Engineer: The target is glycerol-3-phosphate cytidylyltransferase from Pseudomonadota: MTRVLVDMSLTLFHHGHVRLLKKAAELGHVTVALTIDEEIKRVKGFVPPLKFEQRKEIALSIRYVDEVIPCNWLIDESFLDLHKIDLLVHGEDYENSVPDHRTVIFPRTEGISSSLLRNDVFN

The starting antibody Fv is: VH: QVQLVQSGAEVKKPGASVKVSCKGSGYTSTTVYIHWVRQAPGQRLEWIGEILIAVEYTKYNQKFKGRVTLTVDISASTAYMELSSLRSEDTAVYYCARRGVLGPLDIWGQGTLVTVSS VL: DVVMTQSPLSLPVTPGEPASISCRSSQSLLSSDGKNLLNWYLQKPGQSPQLLIYGASNRASGVPDRFSGSGSGTDFTLKISRVEAEDVGVYYCMQSYHKPYTFGQGTKVEIK

Structure prediction before any mutation:
Amino acid sequence: MTRVLVDMSLTLFHHGHVRLLKKAAELGHVTVALTIDEEIKRVKGFVPPLKFEQRKEIALSIRYVDEVIPCNWLIDESFLDLHKIDLLVHGEDYENSVPDHRTVIFPRTEGISSSLLRNDVFN
Amino acid sequence: QVQLVQSGAEVKKPGASVKVSCKGSGYTSTTVYIHWVRQAPGQRLEWIGEILIAVEYTKYNQKFKGRVTLTVDISASTAYMELSSLRSEDTAVYYCARRGVLGPLDIWGQGTLVTVSS
Amino acid sequence: DVVMTQSPLSLPVTPGEPASISCRSSQSLLSSDGKNLLNWYLQKPGQSPQLLIYGASNRASGVPDRFSGSGSGTDFTLKISRVEAEDVGVYYCMQSYHKPYTFGQGTKVEIK
Repeated sequence: MTRVLVDMSLTLFHHGHVRLLKKAAELGHVTVALTIDEEIKRVKGFVPPLKFEQRKEIALSIRYVDEVIPCNWLIDESFLDLHKIDLLVHGEDYENSVPDHRTVIFPRTEGISSSLLRNDVFN
Repeated sequence: QVQLVQSGAEVKKPGASVKVSCKGSGYTSTTVYIHWVRQAPGQRLEWIGEILIAVEYTKYNQKFKGRVTLTVDISASTAYMELSSLRSEDTAVYYCARRGVLGPLDIWGQGTLVTVSS
Repeated sequence: DVVMTQSPLSLPVTPGEPASISCRSSQSLLSSDGKNLLNWYLQKPGQSPQLLIYGASNRASGVPDRFSGSGSGTDFTLKISRVEAEDVGVYYCMQSYHKPYTFGQGTKVEIK
């Protein structure tokens, strides 16, 4: 069975995440690499409202997700190998250090992002 | 079953389109890639693109972007490559080839000659 | 695009003699797990390409042990310990690390 990894922060969960995870599940076993709190703060500049363990509980409740592991912001090939992952799956806007032959990149759901949703709530 | 059977040779005029089929005998797995590769007379092999059968994922060689479309009919176990706005330099043998997720291109079709002439 | 350069481009051989084909990549093909994403194909006259070697050094199923591959990073070699008449054709290296996937120019092996 093909093993796929989807890296996400899940600071604000939306249906675009669900669509991505559903596509990943069509390929095989789905592991979510969930960004740790310090990496979100370092890269995005804010403390996530929900801490890692709370975001992990939410991720594990999604029917397409088989496993959740912690990760830094950038996924590289050695991380995939350590966790016995065949393919990295993510949306267009995500960064990684994984060679092209091991990546599957899907277009993002138009008109939705965690950043957009946060702006709507606070502005 | 590990055989790919392609449609027959085509003769086209410049500006036309061609659609080559690649039927997989017994390939029903949703986690395989079909690649397309061409070879102009006396030239090296040239990668056109790939399609991951289970999902709407394609990747094209930028050289062909805008002119090539890869599709698959899962129920017919058949992949397709359509190349539009044909030019004389598109004259080549077009191959389909299969790989698993991390595997090499290990199964190749017999090739389809496409001739573009006025 | 990654440029793949083969040498020689033409290789006439006497049956029973060894043959060696070089392939160089403009970028490293070595993954972090120590695998090289470099494959070798033989295209016999009038046929489609057939896989000989994958991962730089692994023989594909059914490939005779007179074929061996070696190398790492940017420099790779295919060796045939004793060339036989059935080995004639054009040999291609191919990298599968970076898209677009790219092939070498080919090395035509023929019996002299």

All structures and changes in binding here are predictions, not measurements.

Numbering each chain sequentially, with antibody residues marked VH or VL, what does VL D33A do?

Analyst: It is predicted to bind worse. VL Asp33, in CDR-L1, rests against the target's Asp81 and near Glu77, both also negative. Alanine should ease that repulsion, but the mutant cannot be placed reliably, so contacts leave the loss unexplained. Aspartate stays.

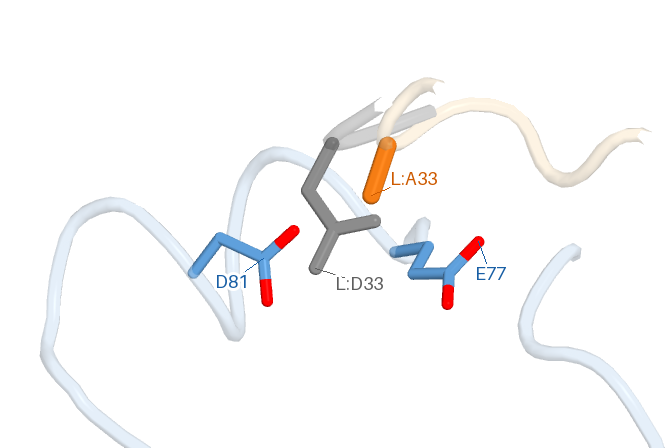
VL D33A beside Glu77 and Asp81, with the old side chain gray, the new one orange and target residues blue. These views use one predicted model apiece and draw its polar contacts as dashes; the text goes by what most predictions agree on, which may be fewer bonds.

Engineer: What about VL Y97M, in CDR-L3?

Analyst: Predicted affinity is about unchanged, and the parent sequence stands. Tyrosine lies against target Pro99, whereas methionine finds no steady partner, suggesting this packing is dispensable here.

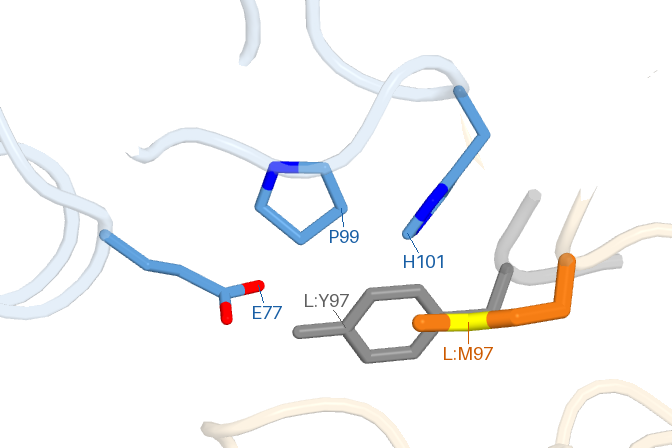
VL Y97M with target Glu77, Pro99 and His101.

Engineer: And VH Y57N, in CDR-H2?

Analyst: This mutant outperforms in silico and becomes the parent sequence. Tyrosine packs against target Val104. Asparagine keeps that contact, reaches Phe106 and hydrogen-bonds to the Ile105 backbone. A small amide probably suits this strand because it can pair with an available backbone group.

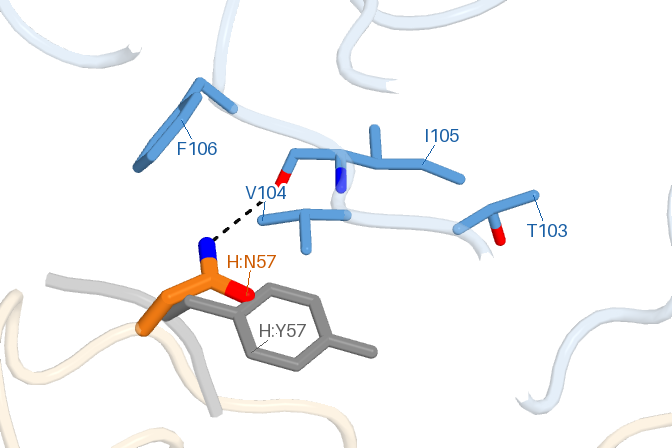
VH Y57N with target Thr103, Val104, Ile105 and Phe106.

Engineer: How does VL K99T fare?

Analyst: Predicted affinity rises, and the replacement is kept. In CDR-L3, both residues touch the target's loop residue Asp100 and bond to it through their backbone. Threonine adds a side-chain hydrogen bond, so its short hydroxyl seems more useful than lysine's flexible positive charge.

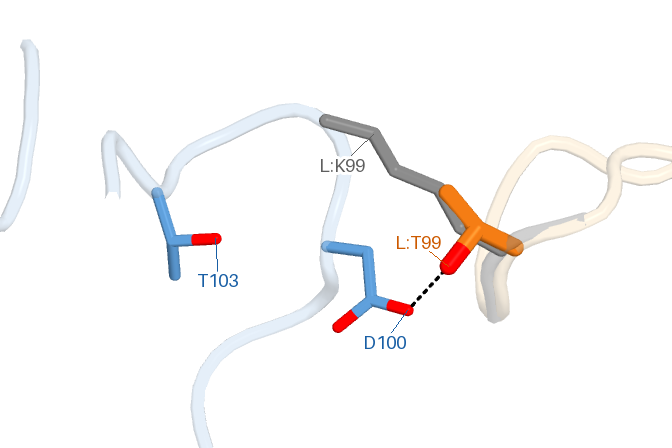
VL K99T with target Asp100 and Thr103.

Engineer: What happens with VH R99L?

Analyst: It is predicted to be severely damaging and is dropped. The CDR-H3 arginine hydrogen-bonds to the backbone of target His101, which leucine's side chain cannot do. That loss may be responsible, though the mutant has no dependable pose.

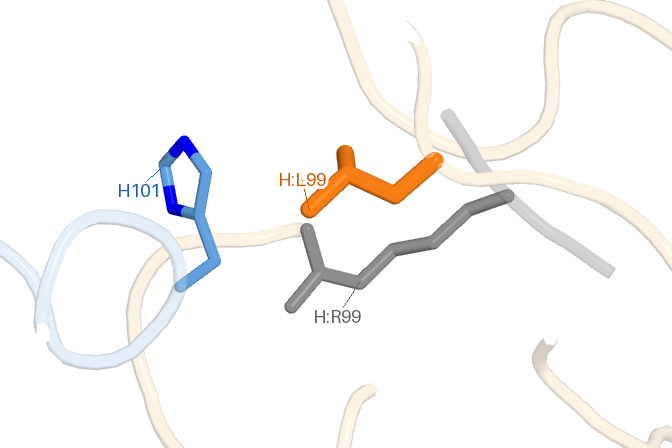
VH R99L with target His101.

Engineer: And VH L52F, in CDR-H2?

Analyst: It is inferior by the score, so leucine stays. Leucine sits against target Leu27 and Val104. Phenylalanine also reaches Leu87, but VH Thr31 loses its hydrogen bond to Thr2, and VH Val55 its contact with Glu26. The larger ring may displace its neighbours.

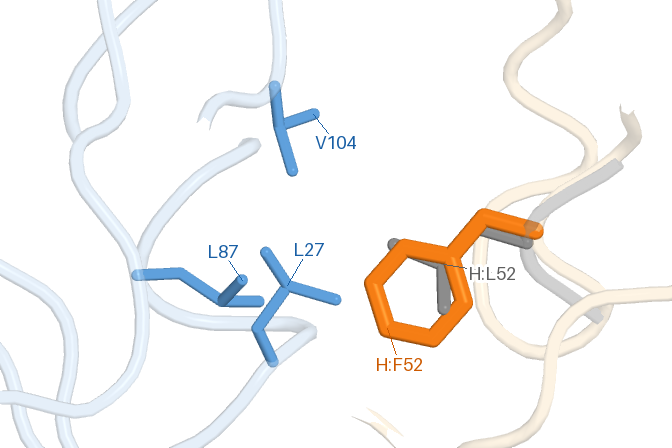
VH L52F with target Leu27, Leu87 and Val104.

Engineer: What does VL S96Y + VL Y97L give?

Analyst: The pair is predicted to bind better and is carried forward. Serine only grazes target His101, whereas VL Tyr96 packs against it, and VL Tyr101 gives up its own packing there. VL Leu97 preserves the Pro99 contact and the backbone pairing with Asp100. The new ring against histidine plausibly helps, but neither replacement is tested alone.

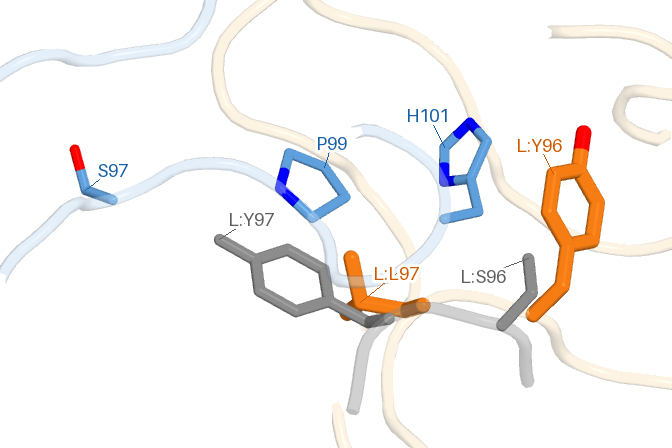
VL S96Y + VL Y97L with target Ser97, Pro99 and His101.

Engineer: How about VH L52Y + VH N57P?

Analyst: Predicted affinity falls steeply, and neither is kept. The parent residues cover target Leu27, Val104 and Phe106, while the mutant yields no trustworthy pose. Proline cannot reproduce asparagine's bond to the Ile105 backbone, and tyrosine may crowd the site, but their effects cannot be separated.

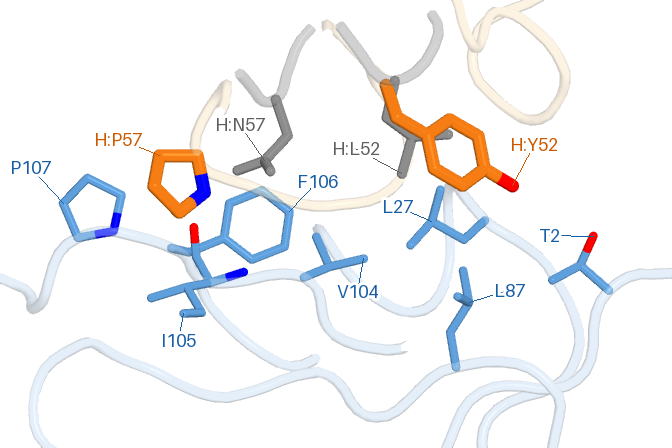
VH L52Y + VH N57P laid onto the parent's pose, with target residues including Leu27, Val104, Ile105 and Phe106.

Engineer: What of VH A54R + VL D33N + VL L97Y?

Analyst: The combination is superior by the score and becomes the parent sequence. VL Asp33 has a salt bridge with target Arg102 but sits near acidic Glu77 and Asp81. Asparagine surrenders the bridge, hydrogen-bonds to Asp81 and packs against Glu77 and Ser78. VH Arg54, in CDR-H2, only brushes Glu26 and Leu27, as alanine does, and the restored VL Tyr97 matches leucine's contacts. Relief of repulsion is a reasonable inference, though the gain belongs to the whole set.

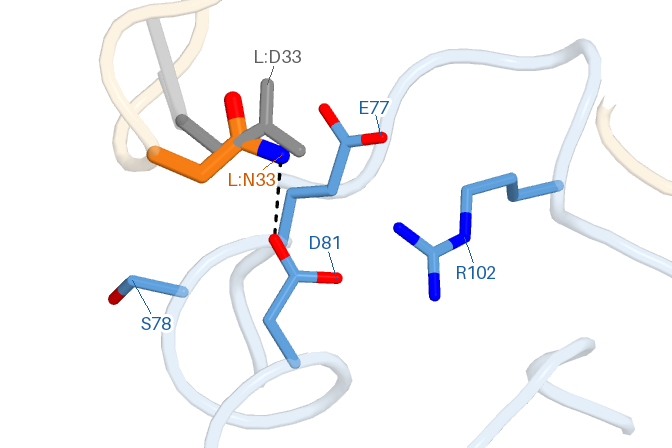
VL D33N with target Glu77, Ser78, Asp81 and Arg102.

Engineer: And VH L102N, in CDR-H3?

Analyst: It is predicted to be tolerated, without a clear gain, so leucine remains. Leucine leans on target Asp86 and Arg102, while asparagine hydrogen-bonds to both. The new bonds may only repay the cost of stripping water from polar groups.

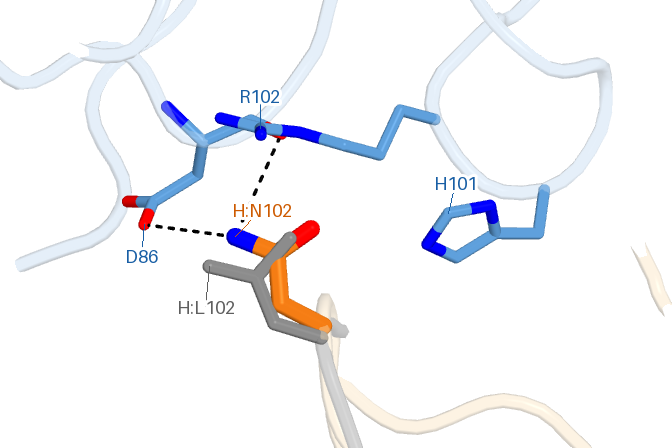
VH L102N with target Asp86, His101 and Arg102.

Engineer: What comes of VL N33H + VL Y96Q + VL T99R?

Analyst: This mutant underperforms badly in silico and is set aside. VL His33 still bonds to target Asp81, but VL Gln96 hardly reaches His101. VL Arg99 bonds to Thr103 and the Asp100 backbone, while VH Lys59 loses its bonds to those same partners. Lost ring packing and competition between the basic residues could both contribute.

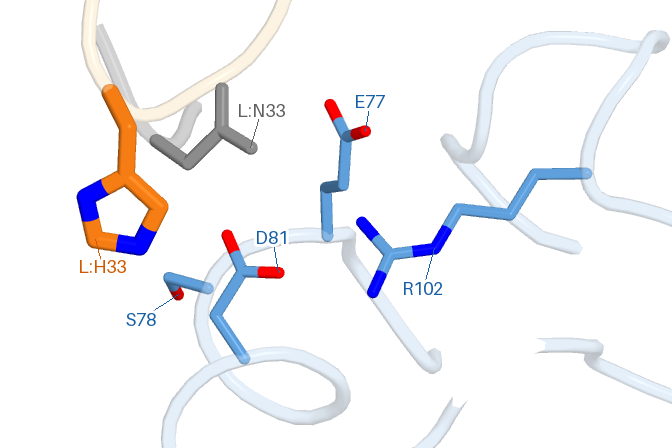
VL N33H with target Glu77, Ser78, Asp81 and Arg102.

Engineer: How does VH V101P + VL S31D compare?

Analyst: It is predicted to bind worse, and the parent sequence stands. Proline in CDR-H3 retains valine's contact with target Leu87. In CDR-L1, serine's hydrogen bond to Glu77 gives way to an aspartate pressed against that acid. Repulsion is a likely cause, though proline's rigidity may also matter.

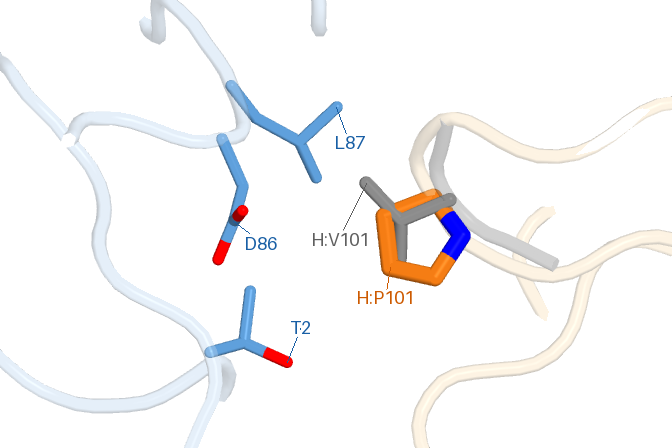
VH V101P with target Thr2, Asp86 and Leu87.

Engineer: What about VL N33A?

Analyst: Predicted affinity holds about level, and asparagine stays. Alanine still touches target Glu77 and Ser78 but lacks the bond to Asp81, which forms a possibly compensating salt bridge with VL Lys35. Asparagine's bond thus looks optional. Alanine's poorer showing in the starting sequence suggests that its effect depends on the surrounding design.

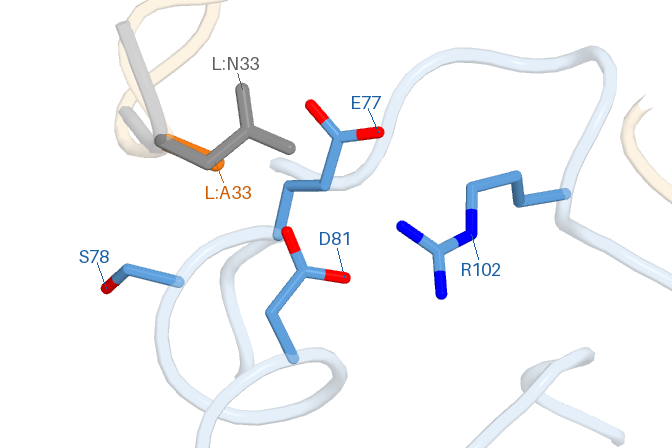
VL N33A with target Glu77, Ser78, Asp81 and Arg102.

Engineer: And VL S32R + VL L37Y + VL H98Q?

Analyst: The mutant is roughly equal by the score and is not adopted. In CDR-L1, VL Arg32 trades serine's bonds to the target backbone at Glu77 and Ser78 for a salt bridge with Asp76. VL Tyr37 keeps leucine's Pro99 and His101 contacts and bonds to Glu77. VL Gln98, like histidine, scarcely meets Asp100. Gains and losses may cancel.

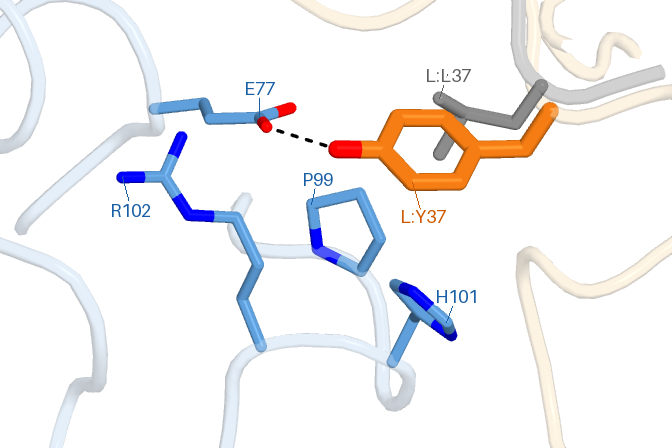
VL L37Y with target Glu77, Pro99, His101 and Arg102.

Engineer: What does VH V55I do?

Analyst: It is predicted to bind about as well, so valine remains. Either residue in CDR-H2 rests on target Leu27 and Phe106. The extra carbon finds no new partner, and VH Asn57 loses its Phe106 contact.

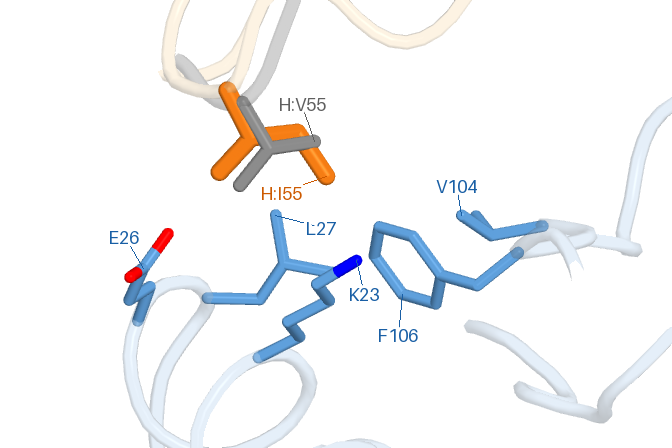
VH V55I with target Lys23, Glu26, Leu27, Val104 and Phe106.

Engineer: Which sequence is best overall?

Analyst: The one carrying VH A54R + VH Y57N + VL D33N + VL S96Y + VL K99T, predicted to bind far better than the start: VH: QVQLVQSGAEVKKPGASVKVSCKGSGYTSTTVYIHWVRQAPGQRLEWIGEILIRVENTKYNQKFKGRVTLTVDISASTAYMELSSLRSEDTAVYYCARRGVLGPLDIWGQGTLVTVSS VL: DVVMTQSPLSLPVTPGEPASISCRSSQSLLSSNGKNLLNWYLQKPGQSPQLLIYGASNRASGVPDRFSGSGSGTDFTLKISRVEAEDVGVYYCMQYYHTPYTFGQGTKVEIK

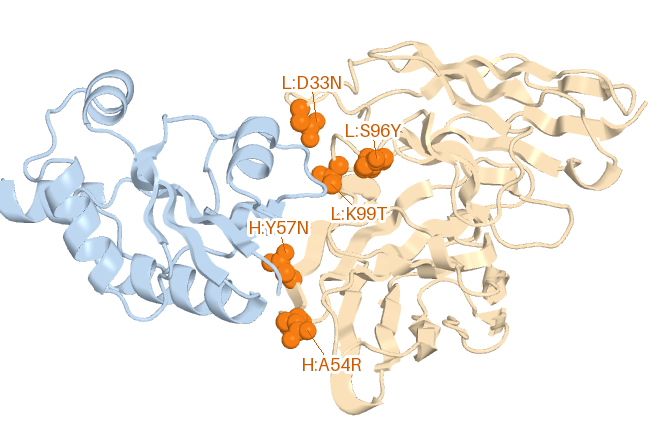
The final complex, with the target pale blue, the binder pale orange and side chains that differ from the start as orange spheres.

Engineer: What does this target want from a binder?

Analyst: The predictions favor moderately sized aliphatic residues at VH 52 and VH 55 against target Leu27, Val104 and Phe106, with a small amide at VH 57 bonding to the strand backbone. At the target's Asp100 and His101 loop, they favor threonine at VL 99 and arginine at VH 99, probably supported by a ring at VL 96 and the hydrogen bonds of VH Lys59. Near Glu77 and Asp81, neutral residues at VL 31 and VL 33 seem preferable, although that evidence comes from combined replacements.

VL 97 and VH 102 tolerate some variety, and extra hydrogen bonds alone do not guarantee higher predicted affinity. The predictions argue against aromatic bulk at VH 52 and leucine at VH 99 and, less certainly, against proline at VH 57, arginine at VL 99 and acids facing the target's acidic helix.